Q: The target is FecR, the iron(III) dicitrate transmembrane sensor protein of Pseudomonadota.

Target sequence: MLTFHDAPLSEVVETLARYRSGVLRCDPAVADLRLSGTFPLGDPDAILQVIAQTLPITLRFITRYWVTLVPA

Starting nanobody, numbered sequentially along the chain: QVQLVESGGGLVQAGGSLRLSCAASGSISNAVFRGWYRQAPGKERELVAAIIGRGKLIYADSVKGRFTISRDNAKNTVYLQMNSLKPEDTAVYYCNFMKATRSGNTVRFDDYWGKGTPVTVSS

Structure prediction before any mutation:
């Protein structure tokens, strides 16, 4: 379980990157969006998709191994 | 605030089928995650299937082609149709919903869990 308490999106992205292969980056324009919640560790990509459904961001796949969170 | 009640578990022979239901009490009209986890004895809880937002489906590799997740929005209910069951599918199955509340640049996610419904697949 990963828990965030009013964490900036940049911190959330940095933490999630530890649990997946490849590159995960956060565009500075969305880095200060804030997030609280508890997430199971087992599927970091599911967590990213939940976040993208909720915050005004898009997951941009530069390759299947390089994902950047950018403004929607 | 939201209670989840699973049903449909039980004992079934290998190759058989079960349909699990998860009914939510209270309002969860804007859930961002609706899904099923399972936990076998001595193992960690794992994601089985989920509906993200309005319709993106996710399945664990071990269940693709055999399990189907669906929902009935009018009833606030999520289903897991489990076909071609194997002894390795034996576990307690948990329903999980996640609700999001957004205020400006801040979002809070609240997760809700059922108590679980045991499934045993005999060989």
């Amino acid at each position: 379980m990963l828990t965030f308490h009013d964490a900036p999106l940049s911190e959330v992205v940095e933490t999630l990157a530890r649990y997946r292969s490849g590159v995960l980056r956060c565009d500075p324009a969305v880095a200060d969006l804030r997030l609280s919640g508890t997430f199971p560790l087992g599927d970091p990509d599911a967590i990213l998709q939940v976040i993208a459904q909720t915050l005004p961001i898009t997951l941009r796949f530069i390759t299947r191994y390089w994902v950047t969170l950018v403004p929607a | 605030q939201v209670q989840l009640v699973e049903s449909g578990g039980g004992l079934v022979q290998a190759g058989g089928s079960l349909r699990l239901s998860c009914a939510a009490s209270g309002s969860i009209s804007n859930a961002v995650f609706r899904g099923w986890y399972r936990q076998a004895p001595g193992k960690e809880r794992e994601l089985v299937a989920a509906i993200i937002g309005r319709g993106k489906l996710i399945y664990a590799d071990s269940v693709k082609g055999r399990f189907t997740i669906s929902r009935d929005n009018a009833k606030n209910t999520v289903y897991l149709q489990m076909n071609s069951l194997k002894p390795e599918d034996t576990a307690v199955y948990y329903c999980n919903f996640m609700k999001a509340t957004r205020s400006g640049n801040t979002v809070r996610f609240d997760d809700y869990w059922g108590k679980g419904t045991p499934v045993t697949v005999s060989s």

A: All structures and binding changes here are computational predictions, and none is an experimental observation.

Q: Does I58V, in the binder's CDR2, strengthen its hold on the target?

A: No, predicted binding stays roughly where it was. Isoleucine rests against target A46, while valine, one carbon smaller, only grazes target D43. That small nonpolar contact seems dispensable. The starting design remains the running best.

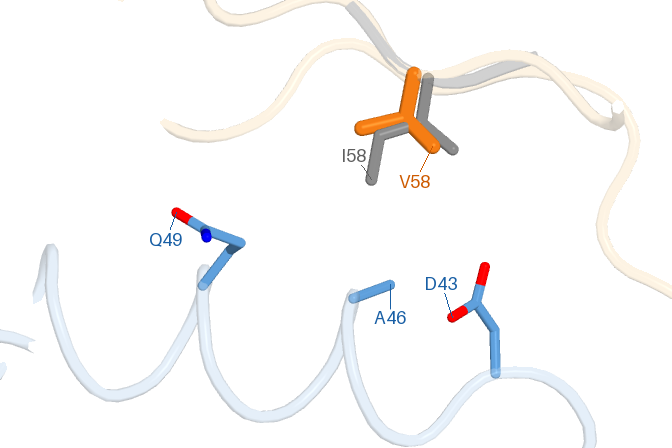
I58V near target D43, A46 and Q49, with the old side chain gray, the new one orange and target residues blue. Dashes in these pictures mark polar contacts in a single prediction; the text counts only contacts that most of the models share.

Q: True or false: with G53V/F109H, the binder no longer binds as well as the running best.

A: True, it is predicted to bind far less well. In CDR3, F109 lies against target L35, F39, V50 and T54. Histidine adds hydrogen bonds to target S36 and T54 but loses V50, while valine in CDR2 gains contact with target Q53. A polar ring may suit this greasy patch poorly, though either swap could be responsible.

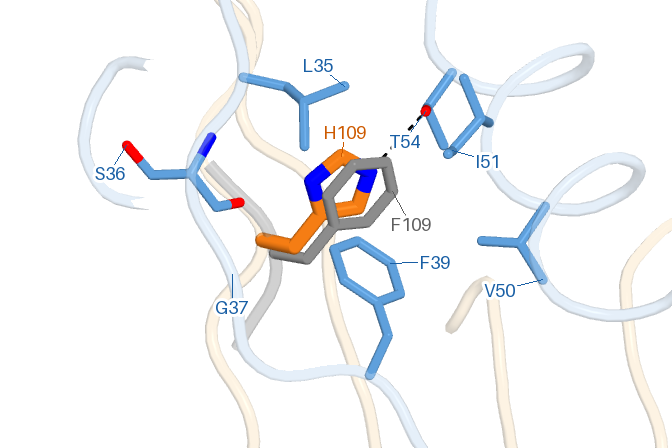
F109H among target L35, S36, F39, V50 and T54.

Q: How does R108S/D111E, in CDR3, alter recognition of the target?

A: Predicted recognition is essentially unchanged. Serine skims target S36 just as arginine does, and the longer glutamate settles against target T38. Elsewhere, binder T106 gains a hydrogen bond to target D6, while contacts with target L33 and P56 disappear. Gains and losses may cancel, and neither swap is kept.

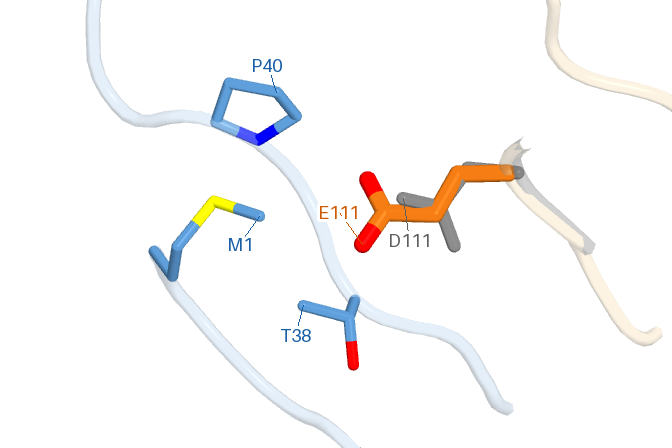
D111E near target M1, T38 and P40.

Q: Does V107I/F109Q help or hurt?

A: It hurts badly in the prediction. Binder V107 and F109 pair their backbones with the target strand at R34 and S36, and both side chains touch target L35. The variant has no reliable pose, so its contacts are unknown. Trading an aromatic ring for a polar amide plausibly costs packing, but the larger isoleucine could also contribute.

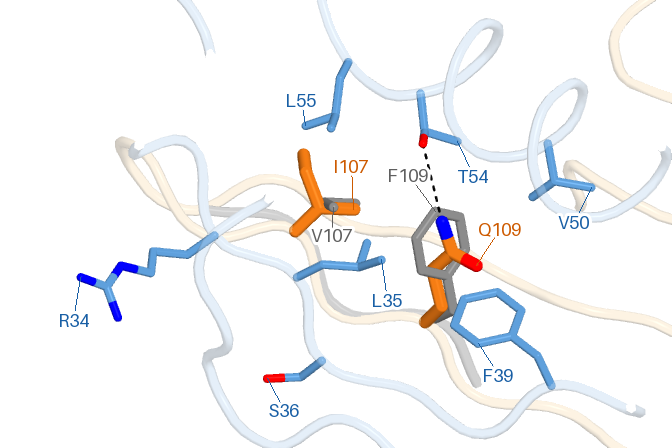
V107I/F109Q with target R34, L35, S36, F39, V50, T54 and L55.

Q: How does M98V compare with the running best in affinity?

A: It falls far short in predicted affinity. This CDR3 methionine reaches the ring of target F39, whereas valine makes no lasting contact, and binder V107 also loses target L35. Since this swap comes alone, it suggests that the position needs reach as well as nonpolar character.

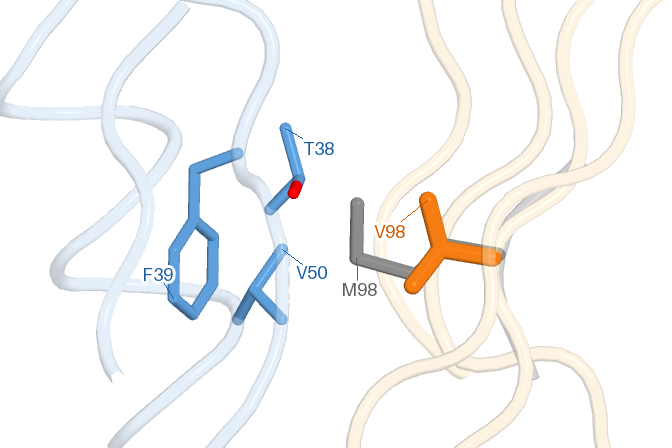
M98V near target T38, F39 and V50.

Q: Does R102L/F109K strengthen the binder's grip?

A: No, modelled binding gets much weaker. In the running best, CDR3's R102 leans on target P56. No trustworthy pose emerges for the variant. Lysine would bring a charge into the nonpolar patch that F109 fills, which is probably costly, though its effect cannot be separated from the leucine's.

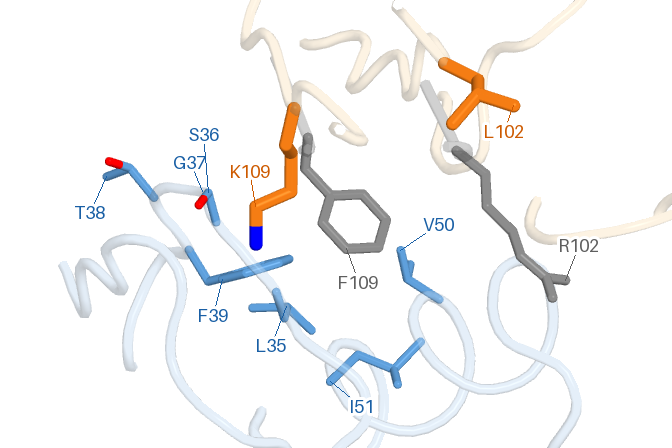
R102L/F109K laid onto the earlier design's pose, near target L35, S36, F39, V50 and I51.

Q: True or false: V32W, in CDR1, leaves the binder worse off than the running best.

A: True, computed binding is much poorer. Valine touches target V50, and tryptophan extends to target F39, P40 and I47 too. However, binder F33 loses target V50, binder Y37 loses P40 and binder I52 loses Q49. Despite new contacts, including a salt bridge from binder K56 to target D43, the bulky ring seems to displace neighbours that already fit.

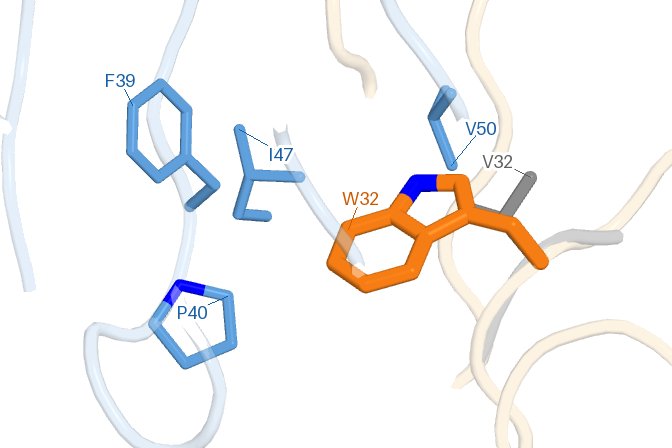
V32W among target F39, P40, I47 and V50, with the old binder laid onto the new pose.

Q: What does A100L/R108Y do to recognition?

A: Predicted recognition worsens sharply. The small A100 in CDR3 sits against the target helix at T54, while binder R108 only brushes target S36. Leucine may be too large for the alanine's space, but with two swaps and no dependable pose, that remains a guess.

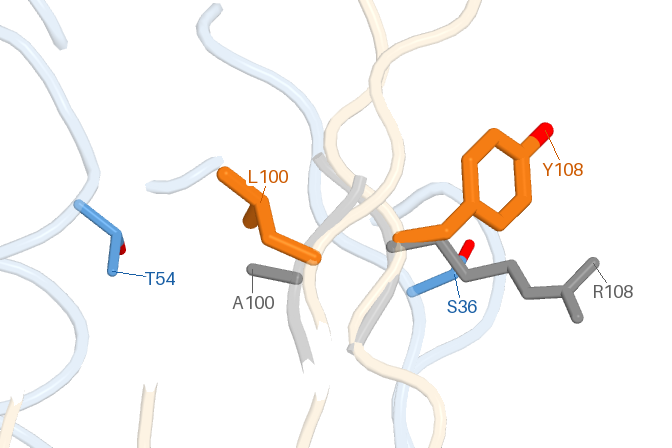
A100L/R108Y beside target S36 and T54.

Q: Is A100L/F109L a help or a hindrance?

A: A major hindrance, the prediction says. Both original side chains touch target T54, and the variant again cannot be placed with confidence. Leucine keeps position 109 nonpolar but lacks the broad, flat ring. Because A100L comes along too, this round cannot show whether that ring is essential.

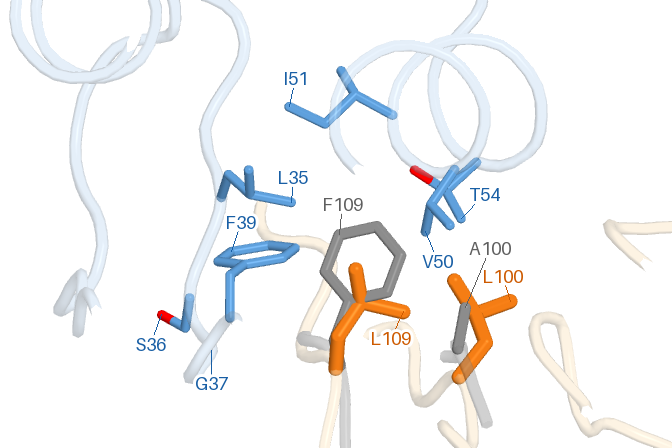
A100L/F109L near target L35, F39, V50 and T54.

Q: Where does R108G/F109W stand against the running best?

A: Its expected affinity is far lower. Tryptophan reaches target G37 and I51 and hydrogen-bonds to the T38 backbone, but gives up V50. Binder N105 also loses its backbone pairing with target R34. The larger ring may shift the loop, or glycine, which makes little contact, may leave it too flexible.

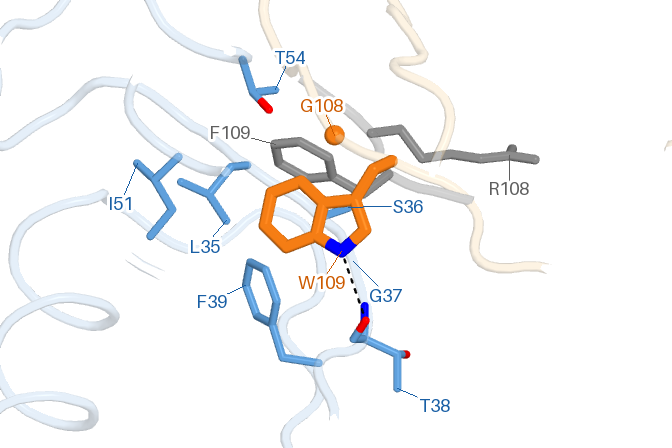
R108G/F109W with target L35, S36, G37, T38, F39, I51 and T54.

Q: Does I58R/T106S tighten the binder's hold?

A: Yes, it strengthens predicted binding. Arginine keeps the isoleucine's contact with target A46 and adds a salt bridge to target D43. In CDR3, serine touches target R34 more lightly than threonine does. The new charge pair is the likelier explanation, although neither swap is isolated. Both carry forward into the new running best.

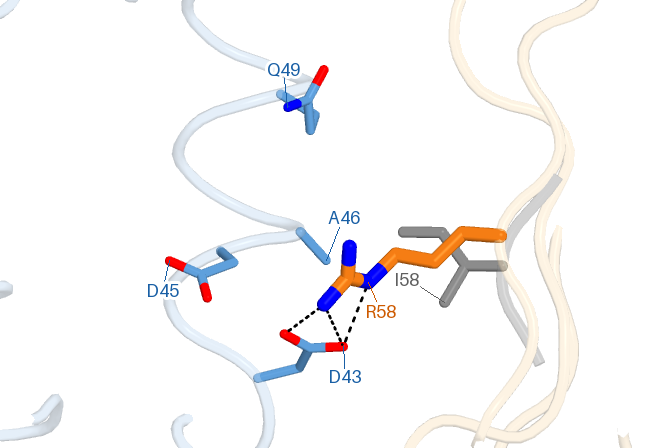
I58R near target D43, D45, A46 and Q49.

Q: True or false: adding R108I makes the binder bind less well.

A: False, it is predicted to bind about as well. Arginine lies against target S36 in the running best, and isoleucine just grazes it. Losing both the charge and some contact makes little difference, so this side chain probably contributes little. The swap is not kept.

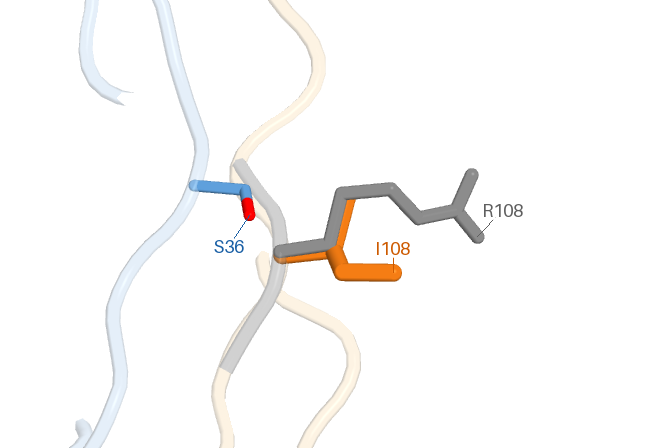
R108I beside target S36.

Q: How does I52V/D111H change recognition?

A: Modelled recognition worsens. I52 in CDR2 rests on the target helix at Q49 and V50, which the shorter valine hardly reaches, and binder R58 loses target A46. Histidine gains a hydrogen bond to the target T38 backbone. Looser packing along the helix may outweigh that bond, though the histidine could carry its own cost.

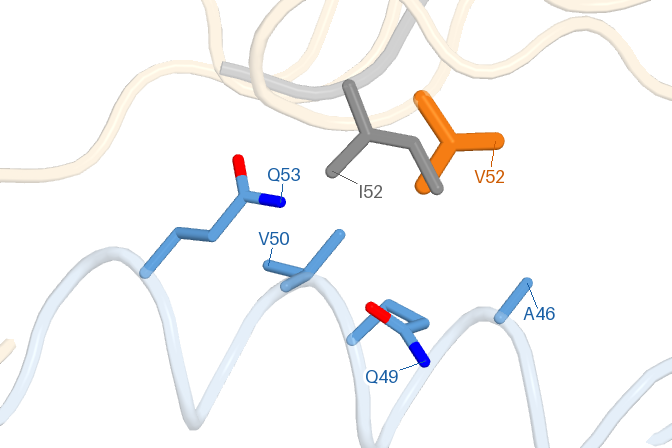
I52V facing target A46, Q49, V50 and Q53.

Q: Does A100G/F109W help or hurt?

A: It hurts greatly, by prediction. Glycine removes the methyl group that meets target T54. Tryptophan keeps all the phenylalanine's partners and adds target I51 and a hydrogen bond to T54, so the contacts alone explain little. Strain from the bigger ring and a floppier loop are both possible.

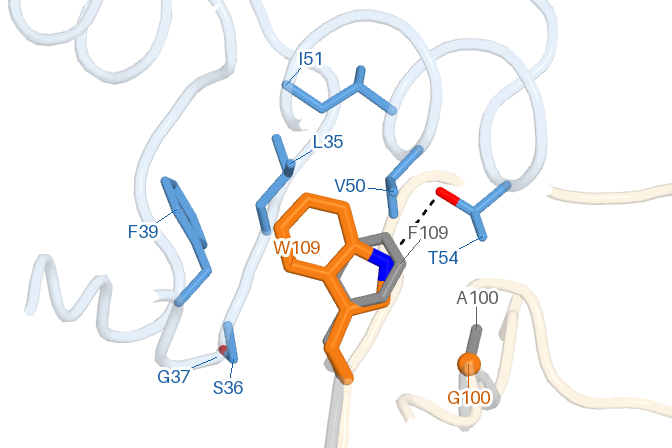
A100G/F109W among target L35, F39, V50, I51 and T54.

Q: How does the affinity of A100L/N105I compare with the running best?

A: It is predicted to fall well below it. Leucine, though larger than alanine, scarcely meets target T54. In CDR3, isoleucine keeps the asparagine's backbone bond to target R34 but loses L33. Binder V107 and F109 also lose target L35 and T54, respectively. Leucine may wedge the loop away, which would fit all three rounds containing A100L, though none isolates it.

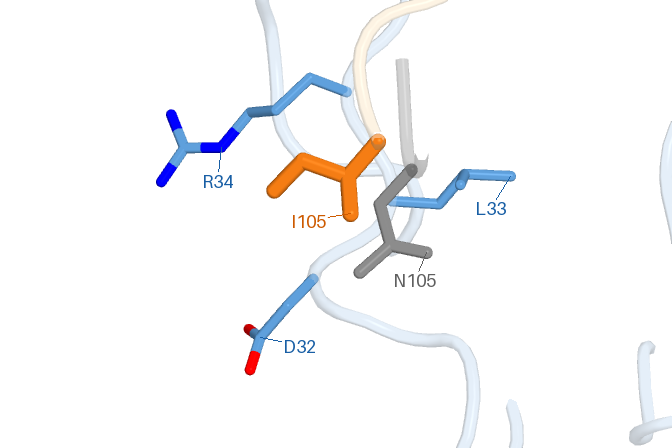
N105I near target D32, L33 and R34.

Q: Does K56I, in CDR2, make the binder hold on more firmly?

A: Yes, computed binding strengthens. Lysine only brushes target Q49, while isoleucine packs against Q53, one turn along the helix. A compact nonpolar side chain probably lies against the glutamine's carbon chain more readily than a flexible, charged one. K56I joins the running best.

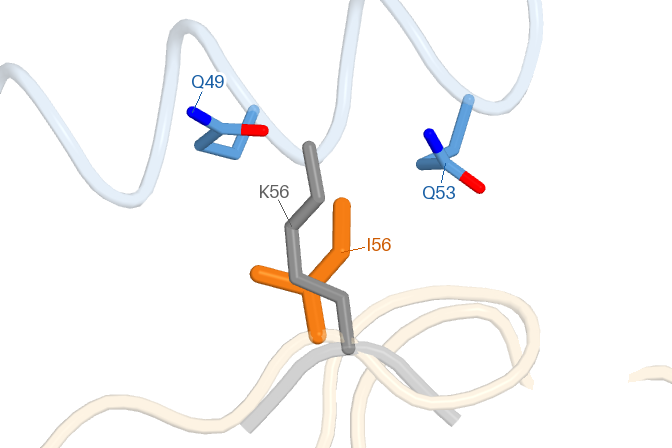
K56I beside target Q49 and Q53.

Q: True or false: F33V/D111N costs the binder some of its hold.

A: False, it is now predicted to bind better. Valine in CDR1 gives up most of the phenylalanine's contact with target V50. Where aspartate only skims target T38, asparagine hydrogen-bonds to its backbone and packs against P40. In the framework, binder Y37 gains a hydrogen bond to the target L41 backbone, and binder L47 moves from target D43 to L41.

Asparagine can donate a hydrogen bond, which charged aspartate cannot. Yet histidine also bonds to T38 in a poorer variant, so the gain may involve the wider resettling or F33V. Both swaps enter the running best.

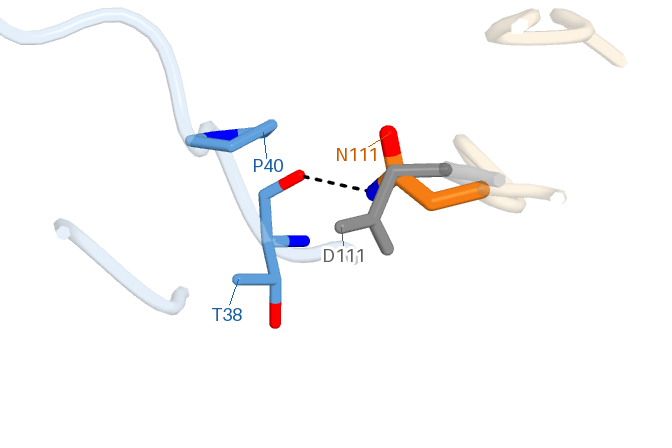
D111N next to target T38 and P40.

Q: How does R108L affect recognition?

A: Predicted recognition is about the same. Leucine rests against target S36 more fully than arginine does here, to no clear benefit. As with R108I, the position seems tolerant, and arginine stays.

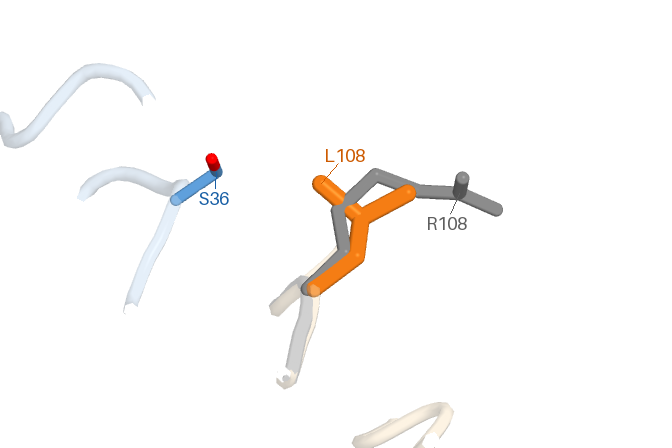
R108L beside target S36.

Q: Which design is best overall?

A: The one carrying F33V/K56I/I58R/T106S/D111N. It is predicted to bind far better than the starting design, with a confidently modelled interface.

Its sequence: QVQLVESGGGLVQAGGSLRLSCAASGSISNAVVRGWYRQAPGKERELVAAIIGRGILRYADSVKGRFTISRDNAKNTVYLQMNSLKPEDTAVYYCNFMKATRSGNSVRFDNYWGKGTPVTVSS

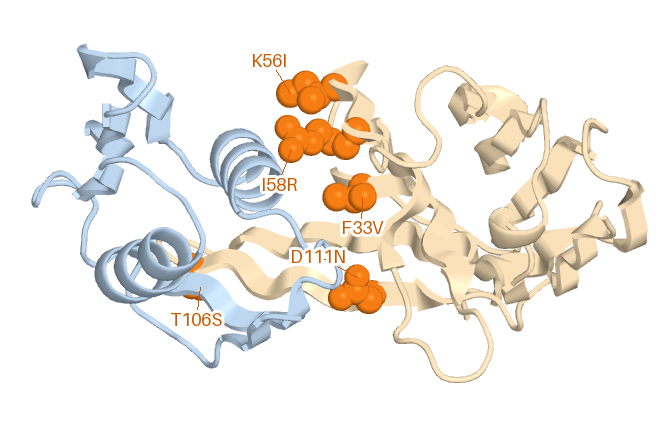
The whole final complex, with the target pale blue, the binder pale orange and side chains that differ from the start as orange spheres.

Q: What does this target want from a binder?

A: The predictions favor a CDR3 that pairs with the target strand at R34 and S36 through the backbones of binder N105, V107 and F109. They favor a closely fitted nonpolar core around target L35, F39, V50 and T54: phenylalanine at binder position 109, a long methionine at 98, a small alanine at 100 and compact valines at 32 and 107. Framework Y37 and W113 cover target P40.

Around that core, they favor isoleucines at binder positions 52 and 56 along the target helix, arginine at 58 facing target D43, and a neutral hydrogen-bond donor at 111 beside target T38. Binder position 108 offers little to gain.

The changes to avoid are extra bulk at binder position 32, a shorter side chain at 98 and, probably, any resizing of A100 or replacement of F109. Those last two positions only ever change alongside another swap, but every such variant is predicted to bind far worse.